Fitting a nanobody to an Rrf2 family transcriptional regulator

A protein surface that mixes hydrocarbon side chains, charged groups and exposed backbone poses a chemical problem: a binder must cover the nonpolar parts while replacing the water it strips from the polar ones. The site studied here, formed by helices and loops of an Rrf2 family transcriptional regulator from Ignavibacteriota, was such a surface, and the binder was a nanobody of 123 residues. Every structure and binding outcome came from computation, not measurement.

Target sequence: MYMLYSKSSEYVVRALVYLAMKDNADFIMVKEISEHTEIPQPFLSKIFQDISRAKWITSKKGKNGGVKLAVNPAKLKLLDVISYFDGMQDYSRCMFGHKECGVSSKCALHNKCSDLKNEIYDFLNSTTIADFTSIWKKENKVSLKELKIF

Starting nanobody: QVQLQESGGGLVQAGSSLRLACAATGSVSRIQVAGWYRQAPGKQRGMVAIIFPSGSANYADSVKGRFTISRDNAKNTVYLQMNSLKPEDTATYYCHAIIYDFVGGRLIRFDYWGQGTQVTVSS

Backbone model:
């Protein structure tokens, strides 16, 4: 199956959505995020180092430390998150296994594949972390443990 | 091998402007995420600006409103427009780029750094 993103990006989005749901009032411990997102804590700690380098969170060391969002989740696009963690190189690859799409041989489906890839790009560039929180609040969901992002 | 080549540094008076440029050479892949960082003597390297594929940018508080990061994807080049320069902006400025390339059939993230360009702002 053709995948839009890796497991790492799935976890990153899930963690960012959780932080966005918490209204960003206080620093949230990595342990709490791990428990509610079902992301292993060592992996989540590594992810947050990278997210902090992107300046999407701030962190505080110590007993009452943790993380919180440093950006407006309504401006944090999936394109930027996925590109930071996975890249967008898949747009140059053929969905049916050719080395490169349309470069050295005519693909019978080139125009349809190109249109689909553009629609995927537009979706990623127009969908924000806040869009997930709005859907969750609208659907009156009770738990983030069952958060299904894609 | 990919190299980041910085240019545009120099010695200027306070209140002046400079434009830094960072060109990625030796890469067939486009820069995904880029940034400018700076380091003054005795200090740790700190983020100045980061730009993402959507065009969104994050800035250090000390430079907001004065500095603008931008990119030209066709030239694989990242810029930092630095206005209203202050003596506190004196530092070595480093370009950073995230580029994904295939290695052994897998898409691998590479983090590249430039060698640095000196910016000195005299009072």
């Amino acid at each position: 199956m053709y995948m839009l993103y890796s497991k790492s990006s799935e976890y990153v989005v899930r963690a960012l959505v959780y932080l966005a749901m918490k209204d960003n009032a206080d620093f949230i411990m990595v342990k709490e995020i791990s428990e509610h997102t079902e992301i292993p804590q060592p992996f989540l700690s590594k992810i947050f180092q990278d997210i902090s380098r992107a300046k999407w969170i701030t962190s505080k060391k110590g007993k009452n430390g943790g993380v919180k969002l440093a950006v407006n989740p309504a401006k944090l696009k999936l394109l930027d998150v996925i590109s930071y963690f996975d890249g967008m190189q898949d747009y140059s690859r053929c969905m049916f296994g050719h080395k490169e799409c349309g470069v050295s041989s005519k693909c019978a489906l080139h125009n349809k594949c190109s249109d689909l890839k553009n629609e995927i790009y537009d979706f990623l560039n127009s969908t924000t972390i806040a869009d997930f929180t709005s859907i969750w609040k609208k659907e009156n969901k009770v738990s983030l443990k069952e958060l299904k992002i894609f | 091998q990919v190299q980041l080549q910085e240019s545009g540094g120099g010695l200027v008076q306070a209140g002046s402007s400079l434009r830094l440029a960072c060109a990625a050479t030796g890469s067939v892949s486009r820069i995904q995420v880029a940034g400018w960082y700076r380091q003054a003597p005795g200090k740790q390297r700190g983020m100045v600006a980061i730009i993402f594929p959507s065009g969104s940018a994050n800035y250090a508080d000390s430079v907001k409103g004065r500095f603008t990061i931008s990119r030209d994807n066709a030239k694989n080049t990242v810029y930092l427009q630095m206005n209203s320069l202050k003596p506190e902006d004196t530092a070595t400025y480093y370009c950073h780029a995230i580029i994904y390339d295939f290695v052994g059939g897998r898409l691998i993230r590479f983090d590249y750094w430039g060698q640095g360009t000196q910016v000195t702002v005299s009072s």

Residues were numbered sequentially along each chain, not by an antibody scheme. In the starting model, the nanobody's CDR2 loop lay against target Ala54, Lys55, Trp56, Leu79, Asp80 and Ser83, while CDR3 followed target Tyr84 through Gly87 and reached Arg93. Each round applied one or more edits to the best design so far, called the template, and compared the result with it.

Round 1 set Tyr100Ile against the template, and predicted binding was far weaker. The CDR3 tyrosine had hydrogen-bonded to the backbone of target Tyr84 and Phe85 and rested against Phe85, Asp86 and Gly87. Isoleucine has neither its reach nor its hydroxyl, which may explain why the variant could not be placed reliably. Tyrosine stayed.

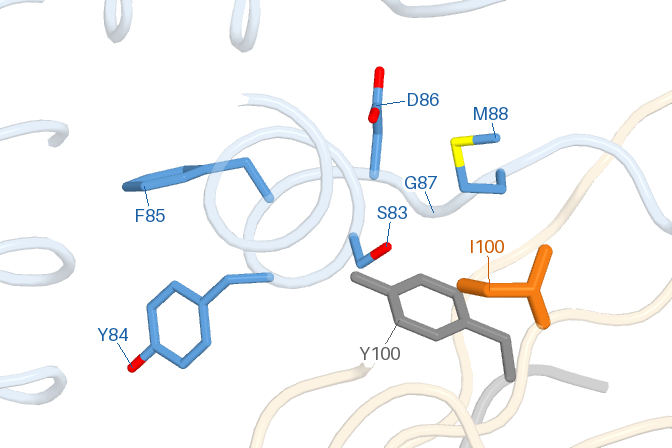
Tyr100Ile beside target Tyr84, Phe85, Asp86 and Gly87, with the old side chain gray, the new one orange and target residues blue. Throughout, dashed lines are the polar contacts of just the one model drawn; the text goes by what most predictions agree on, which may be fewer bonds.

In the Arg30Gly, Ser56Ala and Asp101Gly variant of round 2, the modelled interaction was weakened. Binder Ser56 had only grazed target Lys75 and Asp80, and the other two residues had no consistent contact, so the interface offered little explanation. The new glycines may have loosened their loops, but the variant's pose was uncertain and no single edit could be blamed.

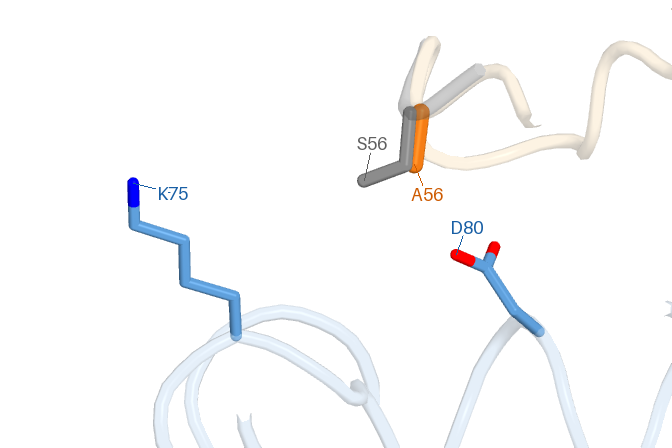
Ser56Ala near target Lys75 and Asp80.

With Pro53Ile in round 3, affinity was expected to increase. This CDR2 proline had lain against target Leu79, Asp80 and Ser83, and isoleucine kept the contacts with Leu79 and Ser83. Its larger aliphatic side chain plausibly fitted the leucine better, although freeing the backbone from the proline ring may also have helped. The variant became the template.

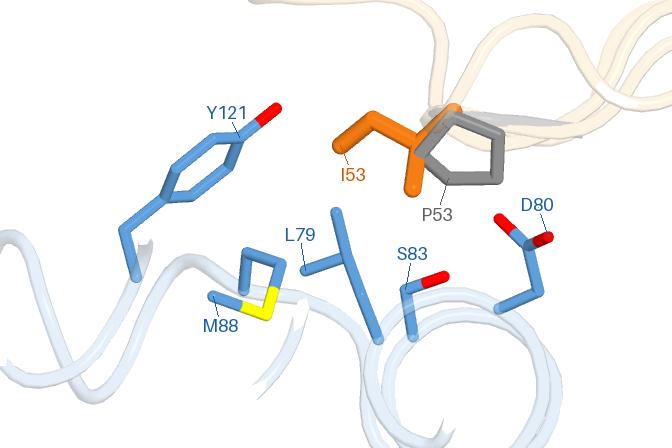
Pro53Ile beside target Leu79, Asp80 and Ser83.

Edited by Phe52Met, Ser54Lys and Leu107Tyr in round 4, the nanobody was predicted to bind far less strongly. Binder Phe52 had covered target Ala54, Trp56 and Asp80, and binder Ser54 had hydrogen-bonded to that same aspartate, whereas Leu107 in CDR3 made only glancing contact. No dependable pose emerged. Disruption of CDR2 was a likely cause, though the edits were not separated.

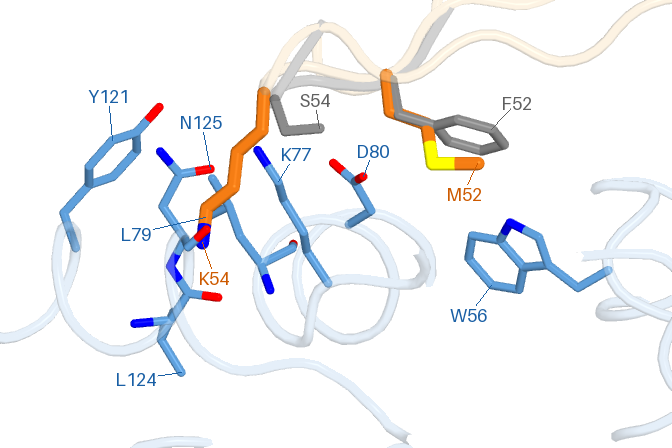
Phe52Met and Ser54Lys, laid onto the earlier design's pose, near target Trp56, Leu79 and Asp80.

Round 5 evaluated Ser54Leu alone, and the result was a far looser predicted binder than the template. The serine had hydrogen-bonded to target Asp80 through both its backbone and its side chain. Leucine gave no trustworthy arrangement, probably because it put a bulky hydrocarbon beside a carboxylate that needed a donor.

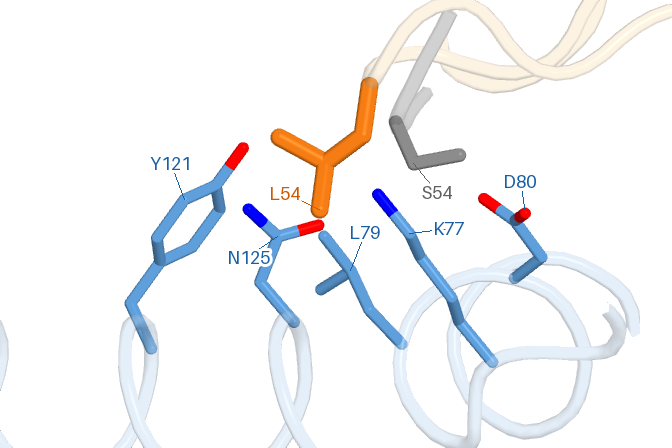
Ser54Leu, superimposed on the earlier pose, near target Lys77, Leu79 and Asp80.

Round 6 compared Ser54Asn, Tyr100Lys and Asp101Tyr together with the template, and computed binding was far weaker. Binder Asp101 had merely brushed target Gln89, but the other edits replaced the hydrogen-bonding partners of target Asp80 and of the Tyr84 and Phe85 backbone. Disturbing both regions could account for the lack of a settled pose, without showing whether asparagine alone was tolerable.

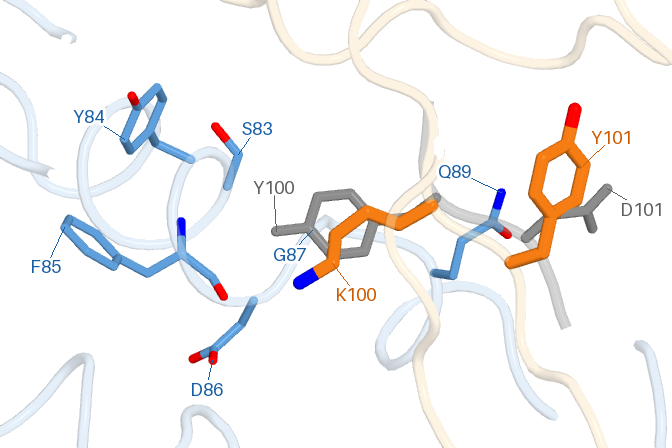
Tyr100Lys and Asp101Tyr, laid onto the earlier pose, near target Tyr84, Phe85 and Gln89.

In the Ile53Tyr variant of round 7, the predicted interaction was greatly weakened. Isoleucine had fitted against target Leu79 and Ser83, whereas the tyrosine variant could not be positioned with confidence. The space that accepted isoleucine in place of proline was perhaps too small for a long, rigid ring with a polar tip.

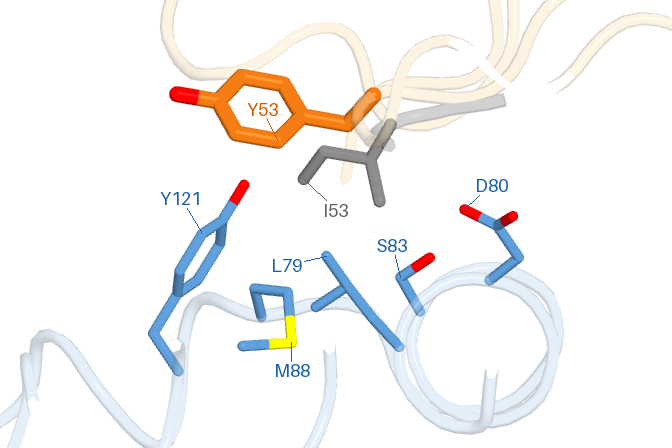
Ile53Tyr, superimposed on the earlier pose, among target Leu79, Ser83, Met88 and Tyr121.

With Gln32Leu in round 8, affinity was expected to decrease. Both side chains at this CDR1 position lay against target Gly87 and Met88. The difference appeared elsewhere, as binder Tyr100 lost its hydrogen bonds to the backbone of target Tyr84 and Phe85. Leucine may have nudged the tyrosine out of alignment, so that an edit which kept its own contacts spoiled those of another loop.

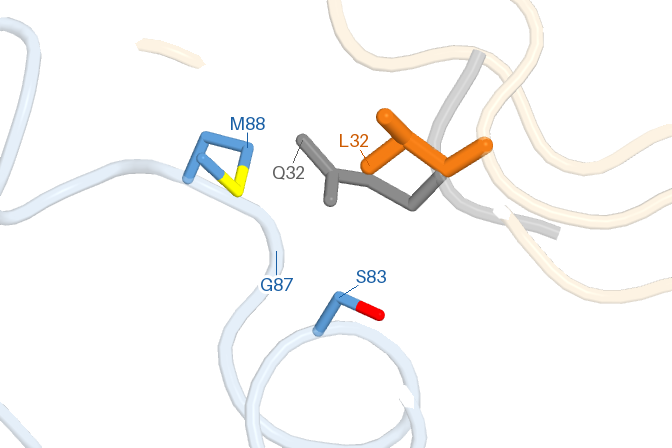
Gln32Leu beside target Ser83, Gly87 and Met88.

Edited by Arg30Ser in round 9, the nanobody was predicted to bind more strongly. The CDR1 arginine had only skimmed target Tyr121, and serine made no lasting contact, so the contacts did not explain the gain. Ser30 was carried forward with Ile53.

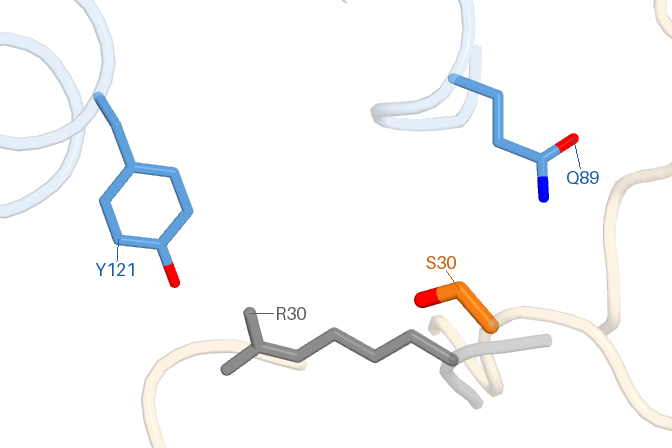
Arg30Ser with target Gln89 and Tyr121.

Round 10 evaluated Asn58Lys, which gave a far looser binder in the prediction. The CDR2 asparagine had hydrogen-bonded to the backbone of target Ala54 while resting against target Lys55. A lysine would probably overshoot that backbone and bring two positive charges together, although no reliable pose was available to confirm this.

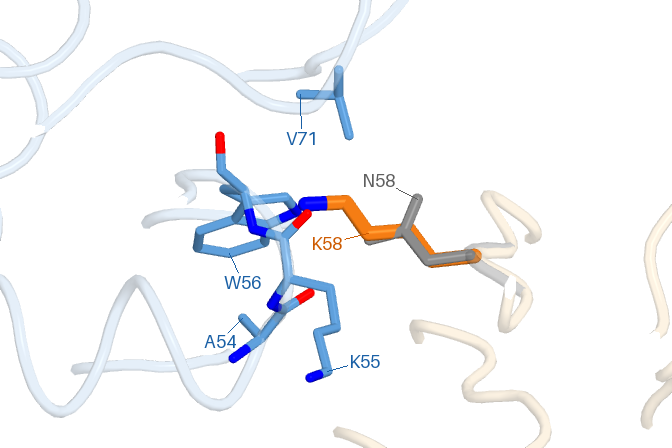
Asn58Lys, laid onto the earlier pose, near target Ala54, Lys55 and Trp56.

Round 11 set Gln32Ala against the template, and predicted binding was about equivalent. Glutamine had touched target Gly87 and, in this template, hydrogen-bonded to the backbone of target Met88. Alanine barely reached target Ser83 and Tyr84. The glutamine's contacts apparently brought little net benefit, as can happen when a hydrogen bond merely replaces one to water. The template kept Gln32.

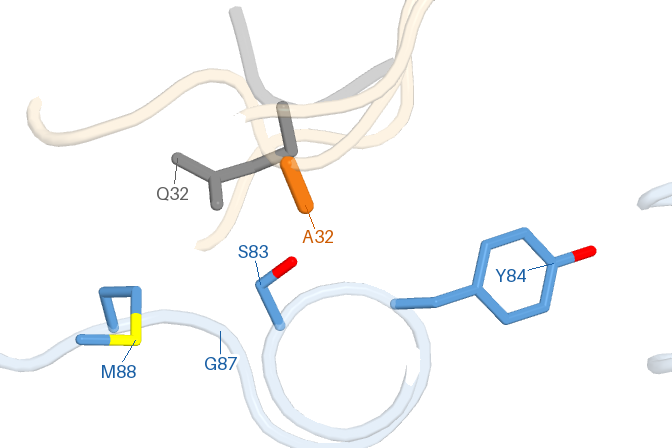
Gln32Ala among target Ser83, Tyr84, Gly87 and Met88.

In the Ile53Asn, Tyr100Val and Arg109Trp variant of round 12, the computed interaction was greatly weakened. The edits put a polar amide where isoleucine had met target Leu79, removed the tyrosine that bonded to the target backbone, and added a bulky ring where arginine had lightly touched target Tyr84. Any of these could have contributed, and the complex was too uncertain to tell.

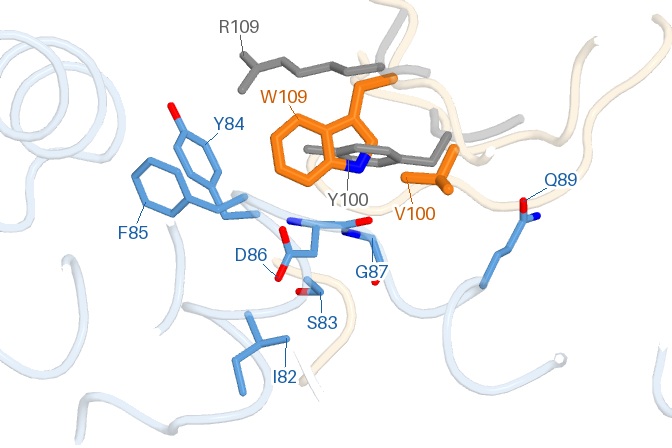
Tyr100Val and Arg109Trp, superimposed on the earlier pose, near target Tyr84, Phe85 and Asp86.

With Gln32Ala, Phe102Tyr and Asp111Glu in round 13, affinity was expected to increase. In CDR3, Phe102 had lain against target Gln89 and Arg93. Tyrosine kept the Arg93 contact and added hydrogen bonds to target Asp90 and the Gln89 backbone. Binder Glu111, one methylene longer than the unengaged aspartate, formed a salt bridge with target Arg53. Elsewhere, binder Ile50 gained contact with target Lys55, and binder Arg109 bonded to the backbone of target Tyr84.

Because Gln32Ala alone had been neutral, the CDR3 edits were the likelier source of the gain, though neither was tested singly. All three edits entered the template.

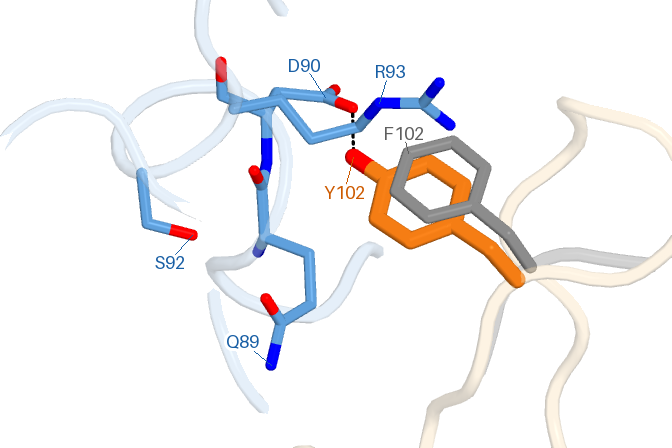
Phe102Tyr beside target Gln89, Asp90 and Arg93.

Edited by Tyr100Asp in round 14, the nanobody was predicted to bind less strongly. Aspartate only grazed target Gly87 and Met88, giving up the tyrosine's packing and its bonds to the target backbone. Binder Ile98 and Ile50 also lost contact with target Tyr84 and Lys55, respectively. A new hydrogen bond from binder Arg109 to the backbone of target Ser83 apparently did not compensate.

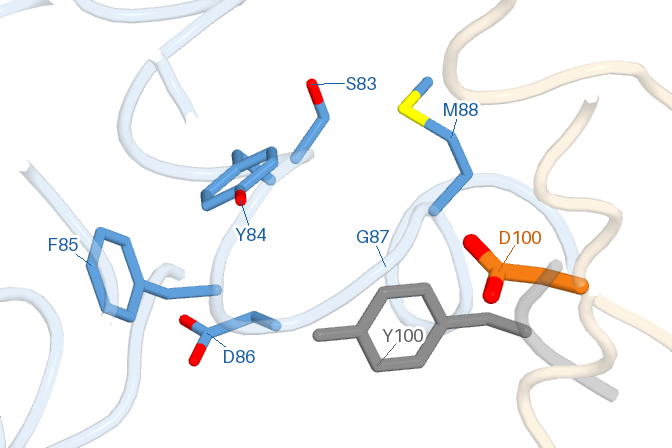
Tyr100Asp near target Tyr84, Phe85, Gly87 and Met88.

Round 15 evaluated Phe52Tyr, and the result was a looser predicted binder than the template. The ring still met target Trp56 and Asp80, but packing against target Ala54 gave way to a hydrogen bond with its backbone. Meanwhile binder Ser56 lost the hydrogen bond it made to target Asp80 in the template. Accommodating the hydroxyl may have shifted CDR2 at a cost greater than the new bond repaid.

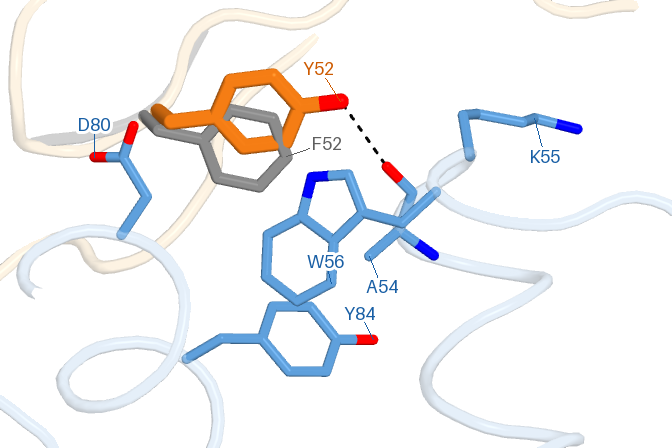
Phe52Tyr beside target Ala54, Trp56 and Asp80.

Round 16 compared Ile53Leu with the template, and modelled binding was about the same. Leucine kept the contact with target Leu79, added Ser83 and Met88, and bonded through its backbone to target Asp80. However, binder Ile50 parted from target Lys55, and binder Ser56 lost its bond to Asp80. The gains and losses seemed to cancel, and Ile53 stayed.

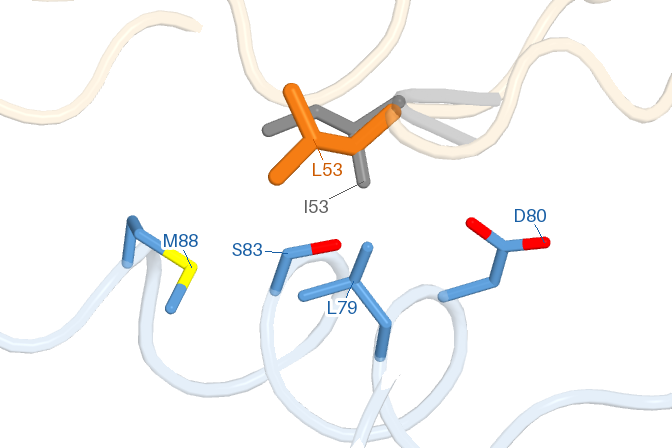
Ile53Leu among target Leu79, Asp80, Ser83 and Met88.

In the Ile53Pro, Tyr102Phe and Glu111Asp variant of round 17, which restored three starting residues, the predicted interaction was greatly weakened. The hydrogen bonds to target Gln89 and Asp90 disappeared, as did the salt bridge to target Arg53. Binder Ile50 and Ser56 again lost their links to target Lys55 and Asp80. Proline touched more of the target than isoleucine had, so extent of contact was a poor guide. The result supported the replaced residues as a group without ranking them.

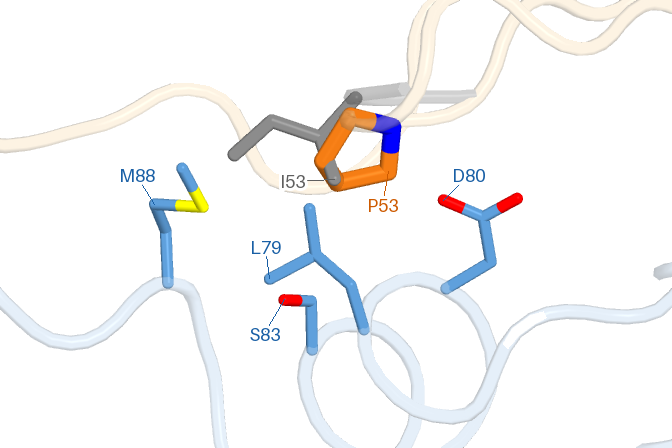
Ile53Pro among target Leu79, Asp80, Ser83 and Met88.

With Tyr100Arg in round 18, affinity was expected to fall sharply. Arginine reproduced the hydrogen bonds to the backbone of target Tyr84 and Phe85 and still lay against Asp86 and Gly87. Its packing moved from target Tyr84 to Phe85, however, and binder Arg109 lost its bond to the Tyr84 backbone. These modest changes only partly explained so large a loss, which suggested that the tyrosine's rigid, uncharged ring mattered as well as its hydrogen bonds.

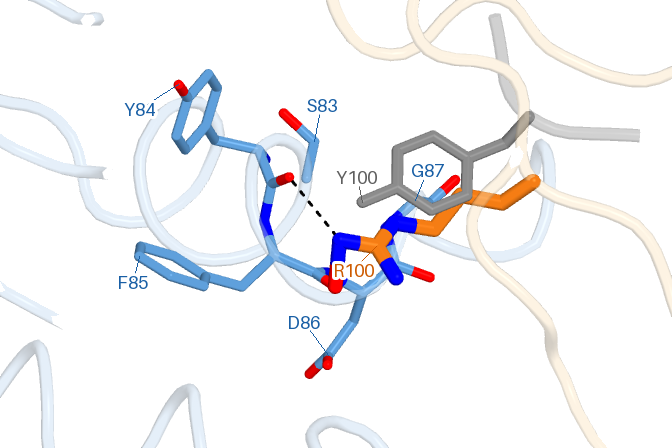
Tyr100Arg beside target Tyr84, Phe85, Asp86 and Gly87.

The best design overall was the template from round 13, carrying Arg30Ser, Gln32Ala, Pro53Ile, Phe102Tyr and Asp111Glu. It was predicted to bind far more strongly than the starting nanobody, although its interface was modelled with only moderate confidence.

Final nanobody: QVQLQESGGGLVQAGSSLRLACAATGSVSSIAVAGWYRQAPGKQRGMVAIIFISGSANYADSVKGRFTISRDNAKNTVYLQMNSLKPEDTATYYCHAIIYDYVGGRLIRFEYWGQGTQVTVSS

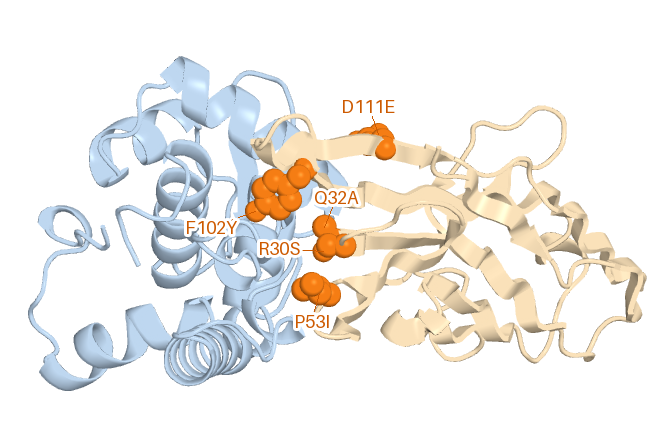
The whole final complex, with the target pale blue, the binder pale orange and side chains that differ from the start as orange spheres.

The predictions favored a binder that held this target through both CDR2 and CDR3. In CDR2, they favored phenylalanine at 52 against target Ala54 and Trp56, and isoleucine or leucine at 53 against target Leu79. Small hydroxyl side chains, at 54 and less certainly at 56, suited target Asp80, while binder Asn58 supplied a neutral partner for the backbone of target Ala54. In CDR3, they favored tyrosine at 100, lying along target Tyr84 through Gly87, over every replacement tried. Binder Tyr102 and Glu111 were favored as a pair, reaching target Asp90 and Arg53, respectively. Small residues sufficed at 30 and 32 in CDR1.

The single edits that the predictions disfavored were tyrosine at binder position 52 or 53, leucine at 32 or 54, lysine at 58, and an aliphatic or charged residue at 100. Added polar contacts accompanied a predicted gain when the existing hydrogen bonds to target Asp80 and to the Tyr84 and Phe85 backbone remained intact.